# Designing a minibinder for a STAS domain protein

The target is a STAS domain-containing protein from Lentisphaerota, possibly one domain of a longer chain.

Target sequence: MKESDLLISHRDGVYFVKVCGRANFEYAVPLRELAMTLDHFKCVRMDMSECLAMDSTFMGVLSMIGLKAKKTGAQVELANASDFLTKLLRDLGVVKLFDFVTGDNSVGTAEYNQAGRKSDLLTTAETVTEAHETLVRADEANADKFDQVIEFTKQDVERLRKKKEEDRKGK

Its site is largely helical, with hydrophobic side chains alongside charged and polar ones. The 82-residue starting binder meets it mainly with β-strands, helped by a helix and loops.

Starting binder: SAEEFILEKAEEAAEEDDAIEVYELDDEEATEEEVEEIEEAVMELPGPINFDYYPPDDEGYWRIFVVTPRNVLTFTLPRAAQ

Here is the predicted structure of the unmutated complex.
Amino acid sequence: MKESDLLISHRDGVYFVKVCGRANFEYAVPLRELAMTLDHFKCVRMDMSECLAMDSTFMGVLSMIGLKAKKTGAQVELANASDFLTKLLRDLGVVKLFDFVTGDNSVGTAEYNQAGRKSDLLTTAETVTEAHETLVRADEANADKFDQVIEFTKQDVERLRKKKEEDRKGK
Amino acid sequence: SAEEFILEKAEEAAEEDDAIEVYELDDEEATEEEVEEIEEAVMELPGPINFDYYPPDDEGYWRIFVVTPRNVLTFTLPRAAQ
Repeated sequence: MKESDLLISHRDGVYFVKVCGRANFEYAVPLRELAMTLDHFKCVRMDMSECLAMDSTFMGVLSMIGLKAKKTGAQVELANASDFLTKLLRDLGVVKLFDFVTGDNSVGTAEYNQAGRKSDLLTTAETVTEAHETLVRADEANADKFDQVIEFTKQDVERLRKKKEEDRKGK
Repeated sequence: SAEEFILEKAEEAAEEDDAIEVYELDDEEATEEEVEEIEEAVMELPGPINFDYYPPDDEGYWRIFVVTPRNVLTFTLPRAAQ
């Protein structure tokens, strides 16, 4: 298994996600794809036992799932999260969206599918923007932390959208 | 080095109020692995710190955000080939 990875499995309305290594923008993008497709789910169970760190982009996308679960009556379980990871979520005011559990996650490696790691630059910038907007939505104290991040990433999104439109028309 | 500079600014940010700082580090490039090493070092500093990075365009840069309770530090530095 590589140093960092994101693995996803689905069975009977329960999504099993395993996070390995450092969860950054590369894995926030496929997690956001999952979040966008979630419909009528019972639970997302995140195996955090091999997760070393998360950035705010990944935590923002995780919070998108948490907010969707609250809205629909589903659950998001964070299994075997370290004290460090729990503190990161608490510092961003989003710990309340999740159920922290311990125990054996019984999904074998062969049942997982590796999430796509590659994404275009525009999707990446849109993910970073939306993740931080979600953190602000989940806890208003995050506005002071992330309004400038959101401003910078929106500028990247605007620039990338213009470039993509120009490439389509002029090429 | 980019690591030494970013660490210095992150340490200073823990003691300053309301700083929004933008740094363009044209002198040193970094691979993704080197950015992850910088992240590891920054995240060992005391206090709540958030470190985010991503490529903002195809022009060969990293964008890095270091966020502390009182500060938002933005760094742009060239990407090195692996």

All structures and outcomes here are computed, and none comes from an experiment. Each trial swaps binder residues in the baseline, the best design so far.

## 1. E40Y and D58Y

Binder E40, in a helix, forms a salt bridge with target R22, while loop residue D58 grazes target L121 and K163. Is the predicted effect of E40Y with D58Y on affinity positive, negative, or null?

About null, so the baseline stays. Y40 rests against R22 without the salt bridge, and Y58 packs against target L121, L160 and K163. Added packing may offset the lost charge pair.

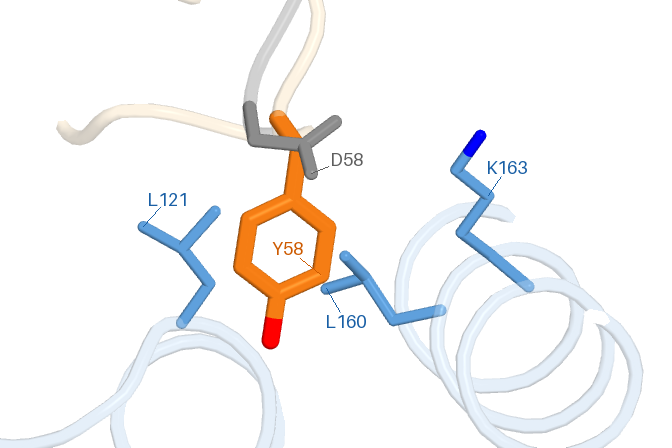
D58Y beside target L121, L160 and K163, with the old side chain gray, the new one orange and target residues blue. The close-ups each come from a single predicted structure, whose polar contacts are dashed; some don't hold up in repeat predictions, and the text doesn't count them.

## 2. D52L

Binder strand residue D52 hydrogen-bonds to target S56, T57 and H132, but lies against the like-charged target D55. Does D52L reduce predicted affinity?

No, affinity seems to increase, and D52L joins the baseline. Leucine gives up those hydrogen bonds and packs against target V149. A modestly sized hydrophobic group probably suits this spot better than an acid beside another acid.

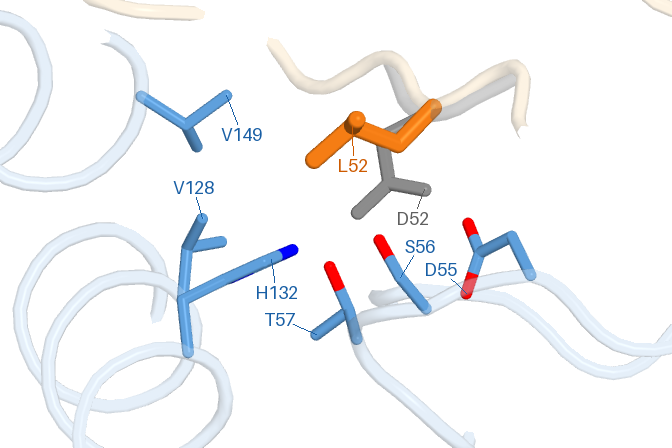
D52L among target D55, S56, T57, H132 and V149.

## 3. E36D and Y53F

Binder helix residue E36 brushes target M1, R22 and N24. Strand residue Y53 hydrogen-bonds to target N24 and packs against F25. Is the E36D, Y53F variant predicted to outbind the baseline?

No, it underperforms by a wide margin and is dropped. The pose shifts, D36 makes no lasting contact, and F53 keeps F25 but lacks the hydroxyl to bond with N24. That loss is a plausible cause, though neither swap is isolated.

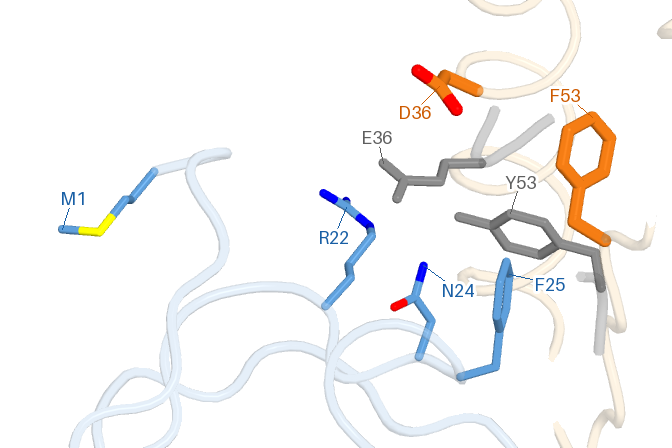
Y53F and E36D near target M1, R22, N24 and F25.

## 4. I20N

Binder loop residue I20 lies against target Q148. Does I20N compromise modelled recognition of the target?

Yes, severely, and the baseline stands. N20 hydrogen-bonds to the backbone of target D144 in a shifted pose, where binder Y53 loses target N24 and binder P55 loses target F25. Here the new bond seems to come at the expense of contacts elsewhere.

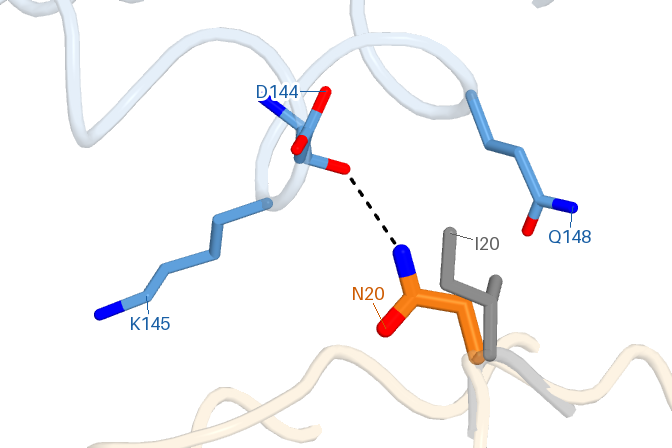
I20N near target D144, K145 and Q148, with the old binder laid onto the new pose.

## 5. E59P

Binder loop residue E59 has no stable contact with the target. Does E59P have a positive, negative, or null effect on computed affinity?

Essentially null, and the swap is not kept. Proline makes no stable contact either, and the loop apparently tolerates its rigidity.

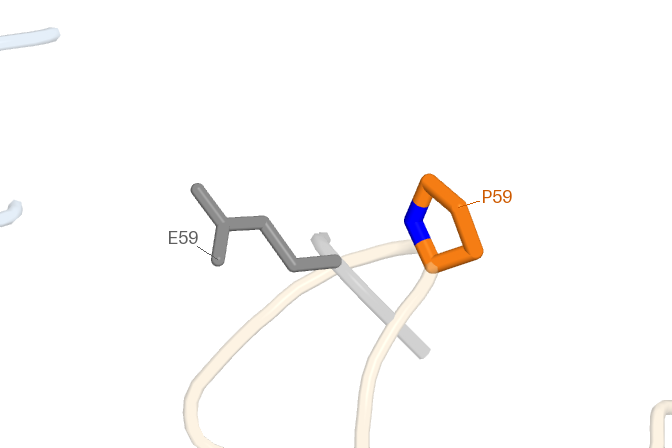
E59P, with no target residue close enough to draw.

## 6. N50L and V67R

In the binder's strands, N50 hydrogen-bonds to target S56, and V67 packs against target K145 and F146. Do N50L and V67R reduce expected affinity?

Yes, it seems to fall sharply, so both are discarded. L50 trades its hydrogen bonds for packing against target M59, L88 and L92. R67 keeps the old neighbors but brings a positive charge close to K145. Lost bonds, repulsion or both could be responsible.

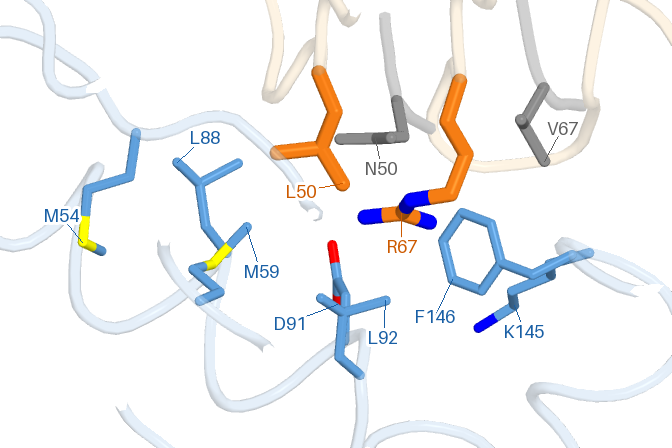
N50L and V67R with target M59, L88, L92, K145 and F146.

## 7. A81P

Binder A81, near the end of the chain, makes no persistent target contact. Does the A81P variant outperform the baseline in predicted binding?

No, it falls far behind and is set aside. P81 also stays clear of the target, yet the pose shifts, and binder Y53, V67 and V72 lose their contacts with target N24, K145 and Q148, respectively. Local contacts do not explain this.

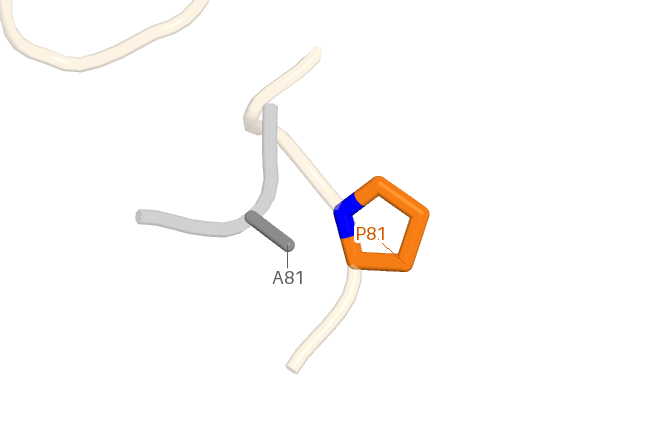
A81P, with the old binder laid onto the new pose and no target residue near enough to draw.

## 8. L52Y and Y53A

Binder L52 packs against target V149, while Y53 engages target N24 and F25. Do L52Y and Y53A compromise predicted recognition?

Yes, badly, and neither is kept. The variant has no reliably predicted placement, so its contacts cannot be read. Added bulk at 52 or the missing ring at 53 might each do harm.

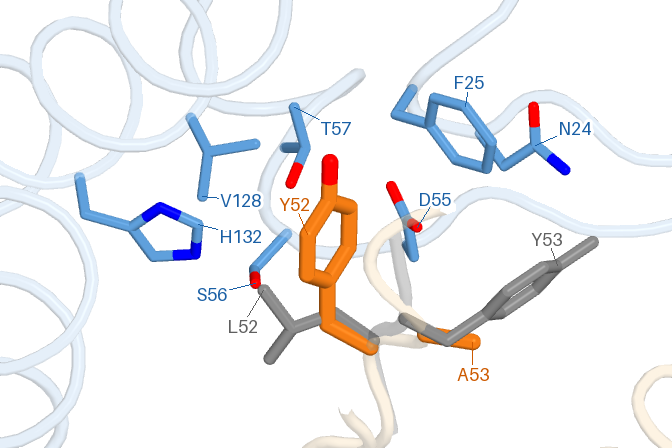
L52Y and Y53A laid onto the earlier design's pose, near target N24, F25, D55 and H132.

## 9. V67W

Binder V67 sits against target K145 and F146. Is the modelled effect of V67W on affinity positive, negative, or null?

Strongly negative, so valine stays. W67 instead lies against target D55 and S56, hydrogen-bonding to the latter. The pose shifts, binder Y53 loses target N24, and binder Y54 loses target F25 and V128. Tryptophan is probably too large for valine's place.

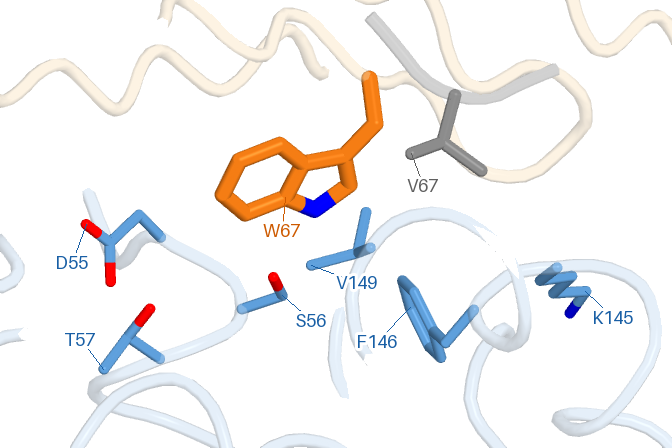
V67W with target D55, S56, K145 and F146.

## 10. P56A and D58E

Binder strand residue P56 packs against target D156, and its backbone hydrogen-bonds to target R159. In this baseline, binder D58 touches target L121 and forms a salt bridge with K163. Do P56A and D58E lower predicted affinity?

No, it seems to rise, and both enter the baseline. A56 keeps the backbone bond and E58 keeps L121, while the D156 packing and the salt bridge disappear. These contacts do not account for the gain, and neither swap can be credited alone.

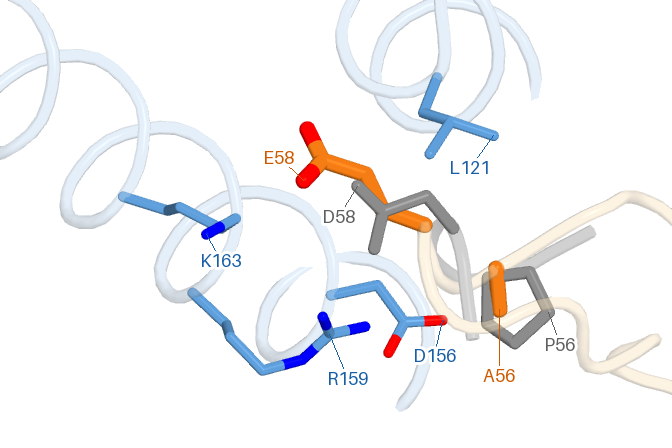
P56A and D58E near target L121, D156, R159 and K163.

## 11. P55E and V72S

In the binder's strands, P55 nestles against target F25 and L121, and V72 against target Q148. Is the P55E, V72S variant expected to bind better than the baseline?

No, it does far worse and is dropped. No dependable binding arrangement emerges. Both swaps replace nonpolar packing groups with polar ones, and a charge beside F25 and L121 may be especially costly, but their effects cannot be separated.

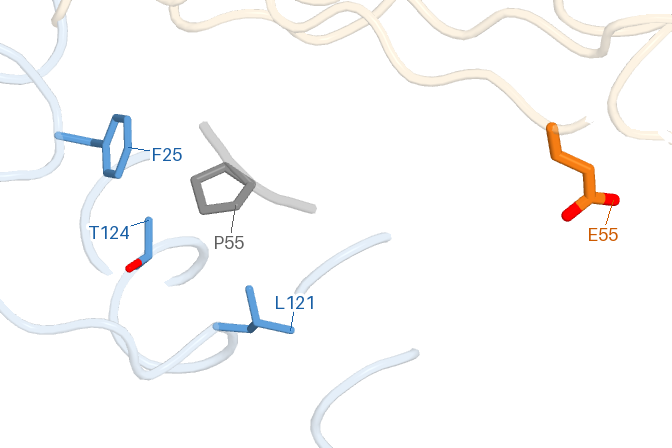
P55E laid onto the earlier design's pose, beside target F25, L121 and T124.

## 12. I20N and E36D

Binder I20 packs against target Q148, and binder E36 only skims target R22 and N24. Do I20N and E36D together compromise computed recognition?

No, recognition improves, and both join the baseline. N20 now hydrogen-bonds to Q148 while packing against it, and D36 rests against R22. Binder R63 and T74 also gain packing with target F152, and L52 with V149, though binder F65 loses target T153.

Both swaps appeared in much poorer variants, in trials 3 and 4. Their value apparently depends on context, whether each other or the swaps at 56 and 58.

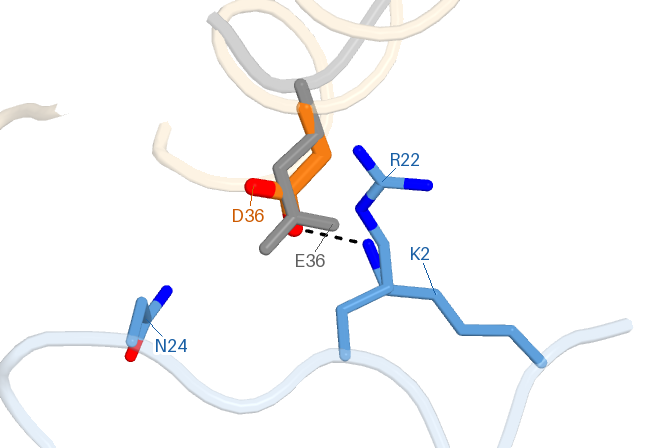
E36D near target K2, R22 and N24.

## 13. L52Y and A56G

Binder L52 now packs against target D55 and V149, and the backbone of binder A56 bonds to target R159. Is the predicted effect of L52Y with A56G on affinity positive, negative, or null?

Heavily negative, leaving the baseline unchanged. In a shifted pose, Y52 reaches target F25 and V128 and hydrogen-bonds to H132. G56 loses the R159 bond, and binder N20 and E40 lose their polar links to target Q148 and R22. Tyrosine's bulk or glycine's flexibility could be unsettling the strand.

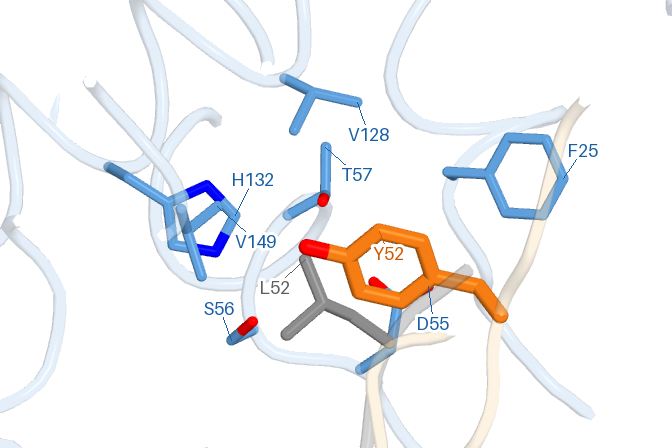
L52Y among target F25, D55, V128, H132 and V149.

## 14. L52Y

Binder L52 again starts against target D55 and V149. Does L52Y alone reduce modelled affinity?

Yes, it seems to drop steeply, so leucine stays. Y52 keeps both neighbors and adds target H132, but binder E40, N50 and Y53 lose their links to target R22, F146 and N24, respectively. The ring is probably too bulky, which could also suffice to explain trials 8 and 13.

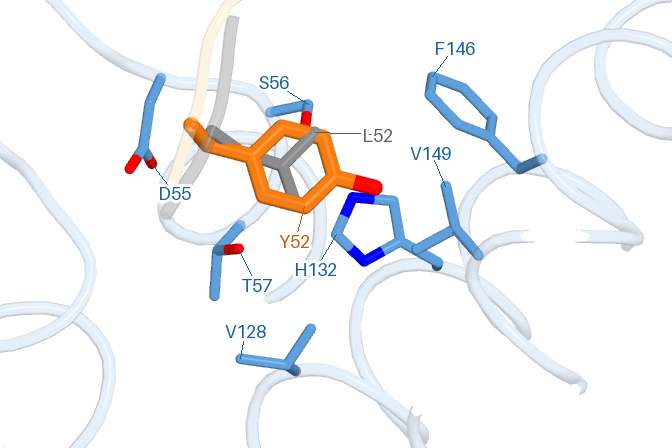
L52Y beside target D55, H132, F146 and V149.

## 15. Y54F

Binder strand residue Y54 packs against target F25, V128 and T153 and hydrogen-bonds to D156. Does the Y54F variant outperform the baseline in predicted binding?

No, they perform alike, and tyrosine is retained. F54 keeps the packing and adds target T124, while the D156 bond goes and binder N20 and R63 lose contact with target Q148 and F152. The ring seems to matter more than its hydroxyl.

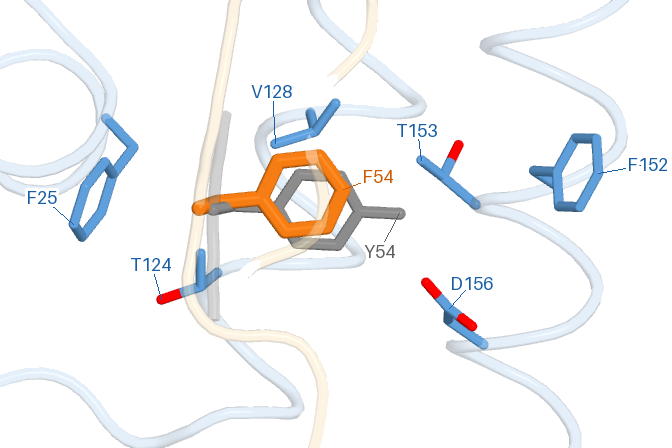
Y54F among target F25, T124, V128, T153 and D156.

## What the target wants

The best design is that of trial 12, carrying I20N, E36D, D52L, P56A and D58E. It is predicted, with a confident interface, to bind far better than the starting design.

Best binder: SAEEFILEKAEEAAEEDDANEVYELDDEEATEEEVDEIEEAVMELPGPINFLYYPADEEGYWRIFVVTPRNVLTFTLPRAAQ

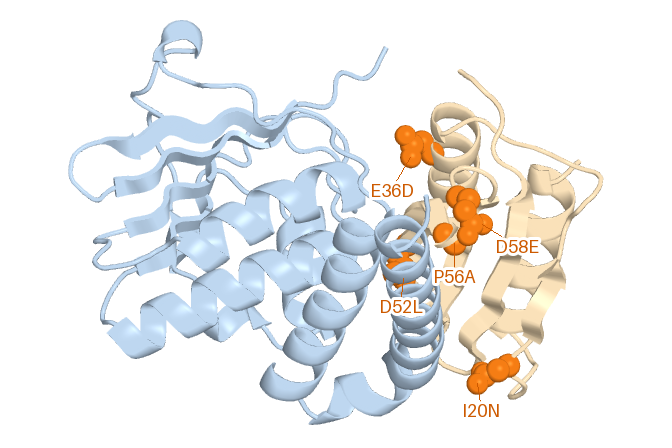
The whole final complex, with the target pale blue, the binder pale orange and side chains that differ from the start as orange spheres.

The predictions favor a nonpolar center on the binder's strands: leucine at 52 against target V149, tyrosine or phenylalanine at 54 against target F25 and V128, and valine at 67 against target K145 and F146. Binder P55 and W62 also cover target F25, and binder F65 covers target V149 and F152, though none was varied alone.

Around this center, the favored design pairs binder acids at 36, 39 and 40 with target R22, binder R63 with target D156, and the backbone at 56 with target R159. Binder N20 bonds to target Q148, a swap favored only in combination. Binder Y53 looks worth keeping, since its bond to target N24 vanishes in many of the poorest variants.

The predictions disfavor aspartate or tyrosine at 52, tryptophan at 67 and proline at 81. Less certainly, because they come from paired swaps, they warn against a positive charge at 67 and an acid at 55.